# Substitutions in a minibinder against YjaB

The target was the putative bacterial N-acetyltransferase YjaB: MENKYIRKATEKDVSRVAEILIFNYRLNFYPIFKSDEYYFNELQVIDEAKRFYTDKQRFNNTYVYDDGAVKGFITVMNGEVDKLFVEPILQGNGIGAQLLEYAIDNCGAESLWALEKNVRAIEFYSRHGFRHSGEKKLEEDTDEYLLRLVK

The starting binder had 90 residues: LLYQFMREKMAKGLSEGEQERVEELFQALAQGDMEALDEIRALLNRIGISDEILAHYLTIRLRHAKHEVDDETKEIIDKVEEIVEERLLN

The two are predicted to dock like this:
Amino acid sequence: MENKYIRKATEKDVSRVAEILIFNYRLNFYPIFKSDEYYFNELQVIDEAKRFYTDKQRFNNTYVYDDGAVKGFITVMNGEVDKLFVEPILQGNGIGAQLLEYAIDNCGAESLWALEKNVRAIEFYSRHGFRHSGEKKLEEDTDEYLLRLVK
Amino acid sequence: LLYQFMREKMAKGLSEGEQERVEELFQALAQGDMEALDEIRALLNRIGISDEILAHYLTIRLRHAKHEVDDETKEIIDKVEEIVEERLLN
Repeated sequence: MENKYIRKATEKDVSRVAEILIFNYRLNFYPIFKSDEYYFNELQVIDEAKRFYTDKQRFNNTYVYDDGAVKGFITVMNGEVDKLFVEPILQGNGIGAQLLEYAIDNCGAESLWALEKNVRAIEFYSRHGFRHSGEKKLEEDTDEYLLRLVK
Repeated sequence: LLYQFMREKMAKGLSEGEQERVEELFQALAQGDMEALDEIRALLNRIGISDEILAHYLTIRLRHAKHEVDDETKEIIDKVEEIVEERLLN
């Protein structure tokens, strides 16, 4: 199903995609680990923007939600949702759902890893036909389990 | 993002042998060898990893290591985690 607000990322989006990623990362992980040096000195938009643009596999497989401003993005690689993030102050307004639905319909999204404790996200993915595969792993940057969900 | 940052820093700043040494030292640290902390610190400080970032990285790695070990080893890792925090953040 097409969505008039969802399009491929271009070079002009690189900074905004990096910003959305970093602000979500700070929001989710700084309260746990409280490292000022990592989260505010080393984790910088300019550096992530360069990393994102030069990683052609990520860059070429990223779609943005743009209704006059870029508000979220999704990356799908080899049928797996690699990243799905929405601008923190705009979360809960259906943008994430629209990005995921677009990826299912147009990008071959058929698997993902979801935090075990994020029951709402797991229920959302279940409504879209994803089910637990039985696989789990530790999230790389935390001590929380990710569950693999598959269609 | 932290693991990607650490991998990139180590690949750029450490030889392959030194990267393998860091992994050996982490395994020793997870078994309670606190002298391993001094050597890890020396290697990673040399390439610009601050003690604060090192503490963050080691904390995550130690917590990951706890998930597939017996209760006795978990207690060792808990103590190691406390000492790492004490030495690197104070």

The binder's N-terminus and helix 1 lay against target L21, Y25 and Y38, with salt bridges to target R51 and E140. Helix 4 ran from target S35 and E37, across F33, to the acidic loop between L138 and Y145. All structures, and every gain, loss or tie described here, were computed rather than measured.

## Trial 1: Y3N and H64I

This variant was predicted to bind about as well as the start, which remained the running best. In helix 1, N3 still touched target E140. In helix 4, I64 gave up histidine's hydrogen bonds to the backbone of target E139 and T142 but lay against E140, T142 and D143, which may have compensated.

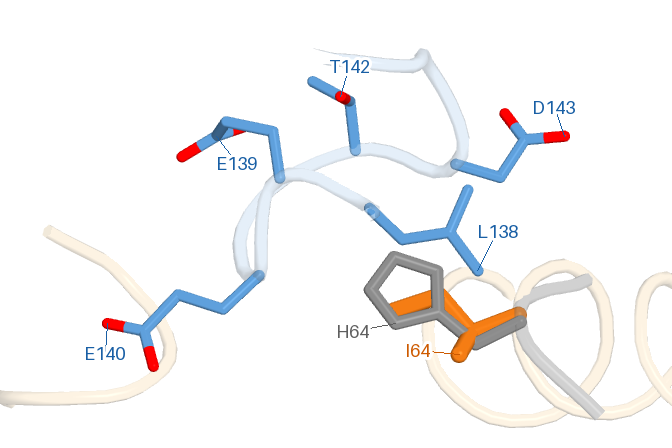
H64I beside target L138, E140 and T142, with the old side chain gray, the new one orange and target residues blue. Each close-up shows one of several predicted models, with close polar atoms joined by dashes; some don't hold up in repeat predictions, and the text doesn't count them.

## Trial 2: Q4R, H56M and H67K

Predicted binding improved, and all three substitutions were carried forward. R4 formed a salt bridge with target E48, despite sitting near target R51. M56 lost the hydrogen bond to target Y39, while K67 traded a bond to target Y145 for one to the D143 backbone. The salt bridge was a plausible contributor, but no substitution was isolated.

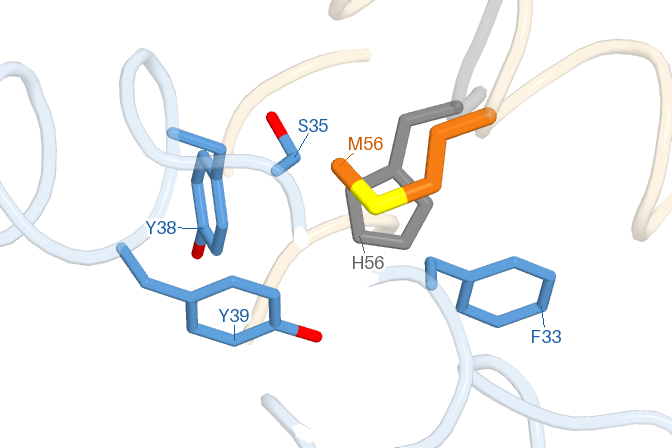
H56M among target F33, S35, Y38 and Y39.

## Trial 3: Y3M

In modelled binding, Y3M outperformed the running best and was kept. Like tyrosine, methionine rested on target E140 and bonded to D141 through its backbone. The contacts did not explain the gain.

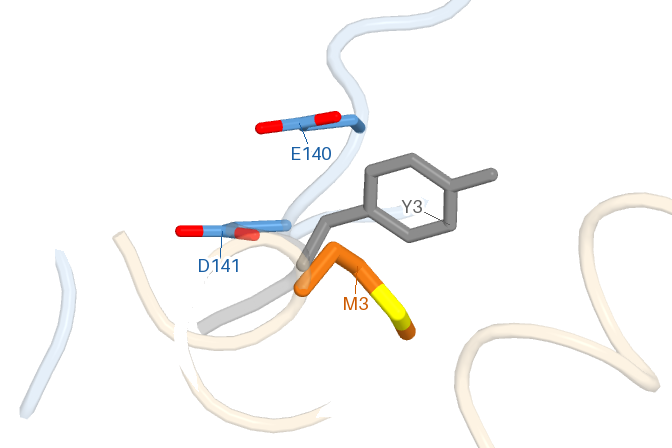
Y3M beside target E140 and D141.

## Trial 4: L2F and K67H

Compared with the running best, this binder showed a predicted gain in affinity, and both substitutions stayed. F2 kept leucine's contact with target Y38, now between two aromatic residues, and its backbone added a hydrogen bond to target Y25. H67 recovered the bond to target Y145. Either could have helped.

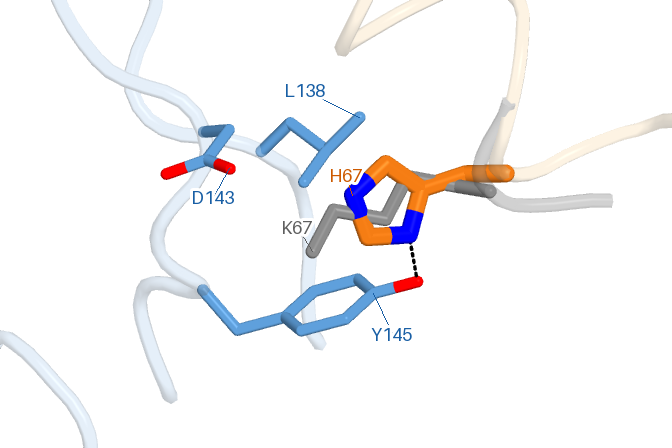
K67H near target L138, D143 and Y145.

## Trial 5: F2L and I53N

This variant was predicted to bind far worse and was dropped. L2 lost the backbone bond to target Y25. In helix 4, I53 had rested on target E37 and Y38, which asparagine only grazed, and neighbouring binder E52 lost its bonds to the target backbone. Loosening both helices around target Y38 may have compounded the cost.

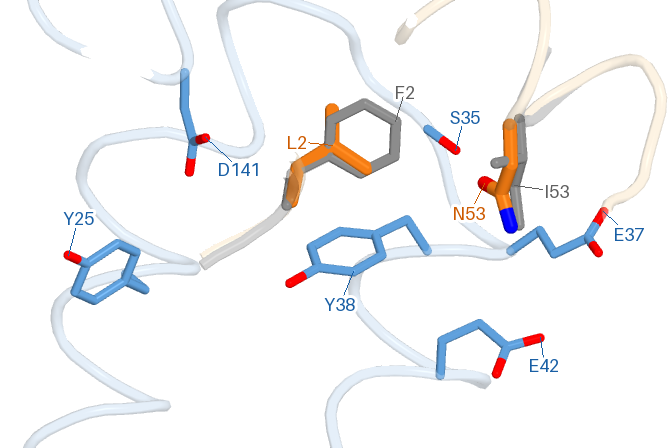
F2L and I53N around target Y25, E37 and Y38.

## Trial 6: E8K, E52V and M56F

Computed binding weakened sharply, so the running best stood. K8 broke the salt bridge to target R51, and V52 could not reproduce glutamate's hydrogen bonds to target S35 and the backbone of D36 and E37. F56 added contact with target Y38. The lost polar interactions were likely culprits, though the bulkier ring could not be cleared.

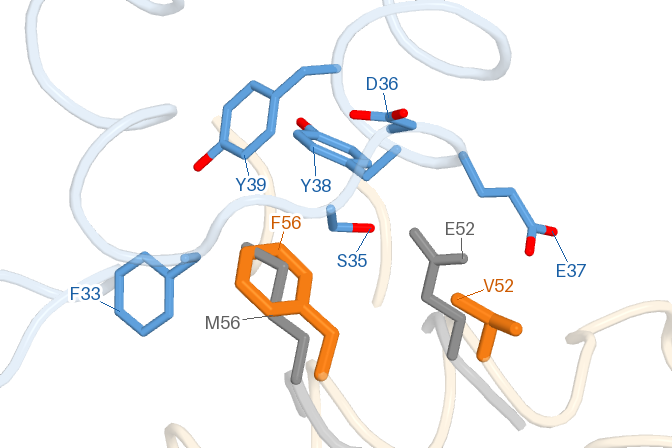
M56F and E52V near target F33, S35, E37 and Y38.

## Trial 7: I60K

I60K underperformed the running best by a wide margin in predicted binding. Isoleucine had sat against target F33 and D141. Lysine still touched F33 and bonded to the D141 backbone, but formed no salt bridge. Placing a charge beside that ring probably cost more in lost hydration than the bond repaid.

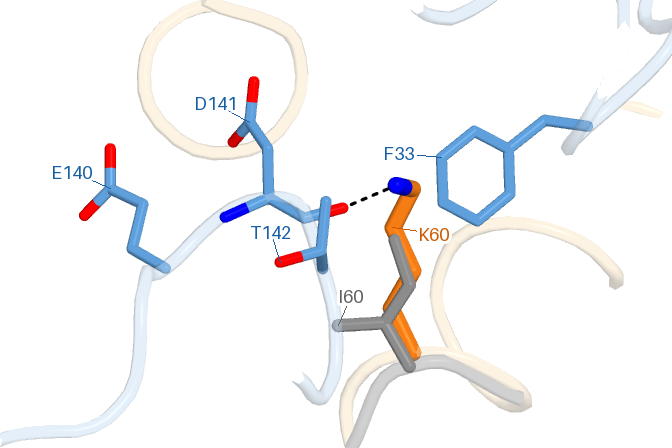
I60K beside target F33 and D141.

## Trial 8: S15D and H67K

Against the running best, this binder showed no appreciable change in computed affinity, and neither substitution was kept. Loop position 15 made no lasting target contact before or after. K67 again swapped the bond to target Y145 for the D143 backbone, and binder R63 gained a salt bridge to D143, apparently an even exchange.

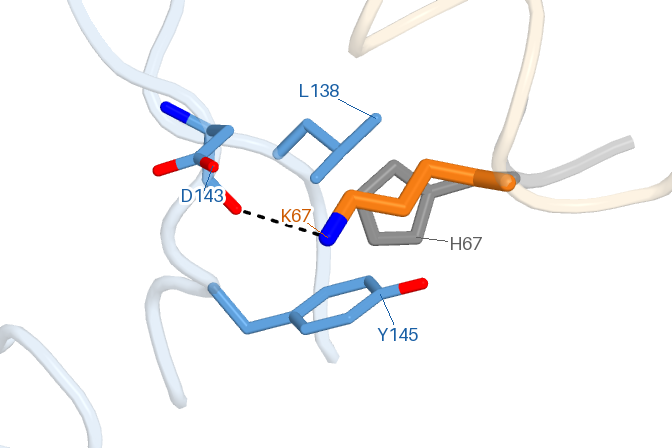
H67K near target L138, D143 and Y145.

## Trial 9: F2Y, F5L and I60M

This variant was expected to bind far worse and was set aside. Previously, F2 and F5 had both met target Y38, F5 had also reached target E42, and I60 had covered target F33. The variant could not be placed reliably on the target, leaving no new contacts to interpret.

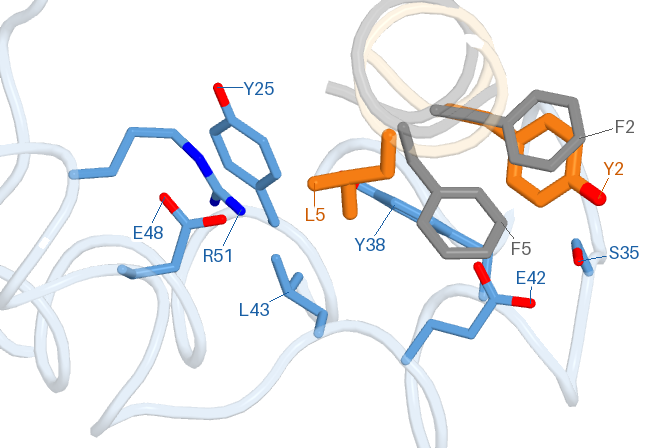
F5L and F2Y with target Y25, Y38 and E42.

## Trial 10: F2Y and I53K

Predicted binding weakened relative to the running best. Y2 stayed against target Y38 but lost its backbone bond to it. K53 made salt bridges with target E37 and E42 while leaving Y38. Charge pairing may have been a poor replacement for nonpolar contact, although F2Y could have been responsible too.

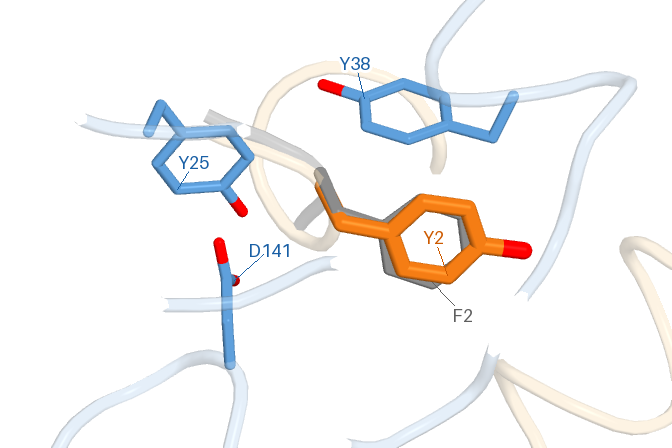
F2Y beside target Y25, Y38 and D141.

## Trial 11: F2Y and M56N

This pair underperformed the running best in modelled binding. Y2 lost the backbone bonds to target Y25 and Y38, and the shorter N56 touched target F33 without reaching Y39. Either loss might have mattered.

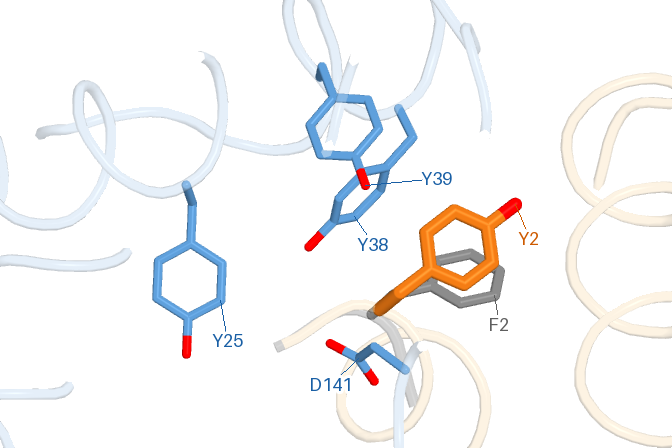
F2Y among target Y25, Y38, Y39 and D141.

## Trial 12: S50H

Compared with the running best, S50H showed essentially no change in predicted affinity and was not kept. This loop serine's hydrogen bond to target E37 disappeared, as did the bond from binder E52 to target S35. Neither seemed indispensable in this design.

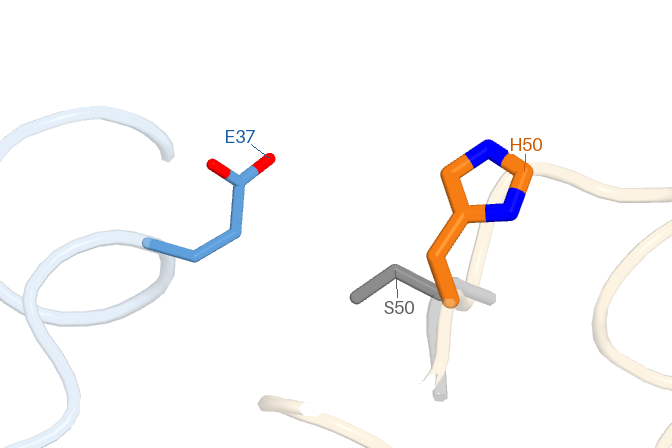
S50H near target E37.

## Trial 13: E52N

The E52N variant was predicted to bind about equally, so glutamate stayed. Asparagine kept the hydrogen bond to target S35 and lost those to the D36 and E37 backbone. It also removed a negative charge beside target E37, which may have offset the loss.

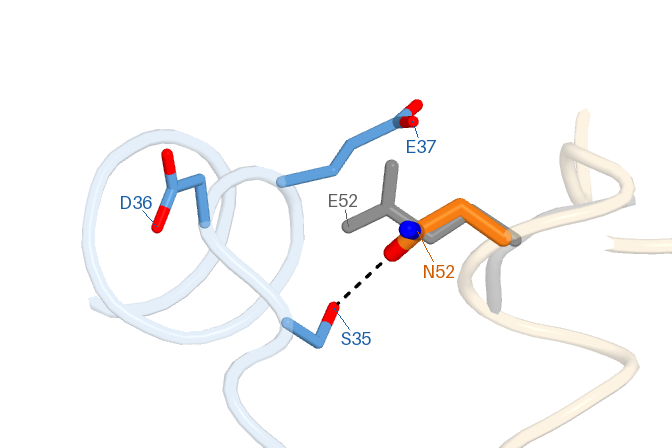
E52N beside target S35, D36 and E37.

## Trial 14: H64Y

Computed binding weakened relative to the running best. Tyrosine retained only the contact with target L138, losing E140 and the bonds to the E139 and T142 backbone. I64 had also lacked those bonds in trial 1 but had stayed against the loop, so the broader loss of contact seemed the better explanation.

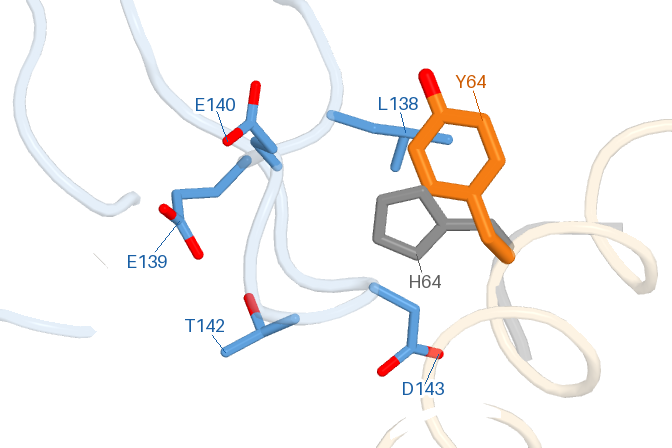
H64Y along target L138 to D143.

## Trial 15: E52D and M56H

This variant outperformed the running best in predicted binding and replaced it. The shorter D52 held the hydrogen bond to target S35 without glutamate's close approach to the charge of E37. H56 restored the bond to target Y39, and binder H67 gained one to the target D143 backbone. Credit could not be divided between the substitutions.

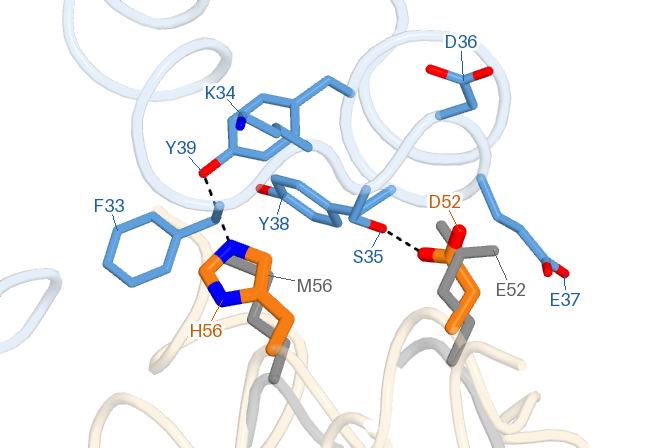
E52D and M56H near target F33, S35, E37 and Y39.

## Trial 16: D52L

Compared with the new running best, D52L showed a predicted loss of affinity. Leucine could not hydrogen-bond to target S35, merely brushed it, and lost contact with E37. This polar patch appeared to offer little to a hydrophobic side chain.

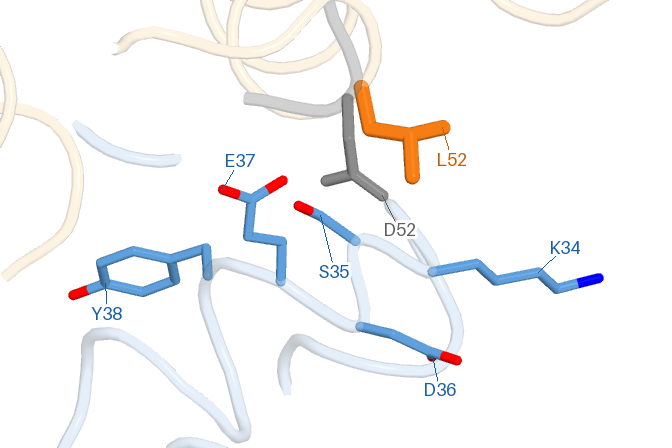
D52L beside target S35, D36 and E37.

## Trial 17: L1M and H56S

This variant was expected to bind worse than the running best. At the N-terminus, M1 kept target L21 and Y25 and also reached L43 and E48. The small S56 lost the bond to target Y39 and scarcely reached F33 or S35, which probably outweighed anything methionine added.

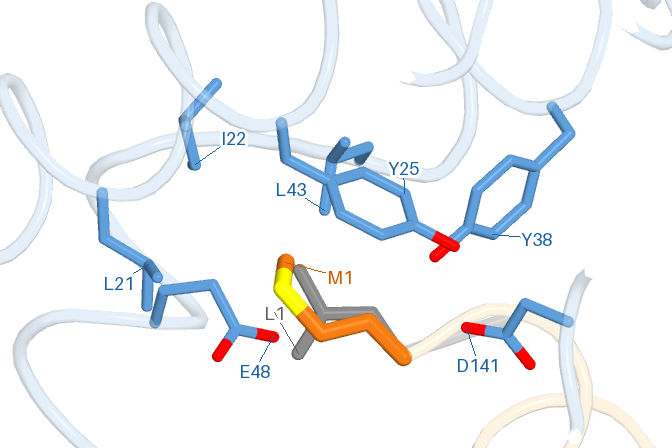
L1M among target L21, Y25, L43 and E48.

## Trial 18: D52P

Modelled binding weakened, and aspartate stayed. Proline lost the hydrogen bond to target S35 and the contact with E37. Binder H56 also lost its bond to target Y39, suggesting a disturbance that extended one turn along helix 4.

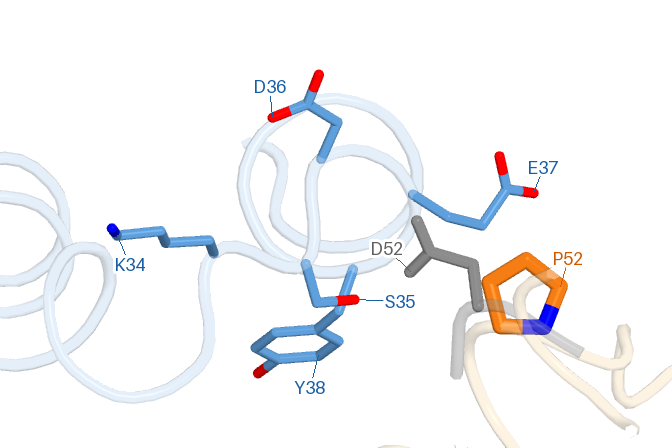
D52P beside target S35, D36 and E37.

## The final design

The overall best came from trial 15 and was predicted to bind far better than the start. Its net substitutions were L2F, Y3M, Q4R and E52D, with positions 56 and 67 having returned to histidine.

Its sequence was: LFMRFMREKMAKGLSEGEQERVEELFQALAQGDMEALDEIRALLNRIGISDDILAHYLTIRLRHAKHEVDDETKEIIDKVEEIVEERLLN

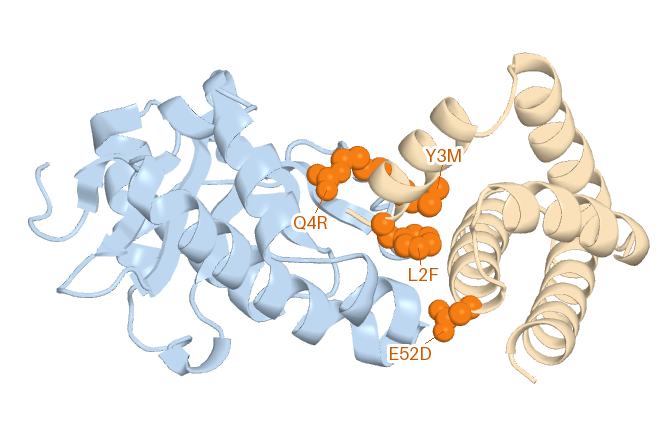
The final complex, with the target pale blue, the binder pale orange and side chains that differ from the start as orange spheres.

## What YjaB wants from a binder

At the binder's N-terminal end, the predictions favored hydrophobic side chains, with L1 against target L21 and Y25, and F2 and F5 against target Y38. The backbone of the first three residues bonded to target D141. Methionine was preferred to tyrosine at position 3, the only gain traced to a single substitution. Binder R4, R7 and E8 paired with target E48, E140 and R51, respectively.

Along helix 4, they favored a polar residue at 52 facing target S35, isoleucines at 53 and 60 against target Y38 and F33, and histidine or methionine at 56, large enough to span target F33 and a nearby tyrosine. Position 64 did best when it stayed against the acidic loop, while 67 appeared to accept histidine or lysine.

The predictions disfavored leucine or proline at 52, tyrosine at 64 and especially lysine at 60. Variants with Y2, K8, a polar or charged residue at 53, or a short one at 56 also fared worse, though always alongside other substitutions. Acidic as this surface was, replacing the binder's nonpolar contacts with positive charge did not improve predicted binding.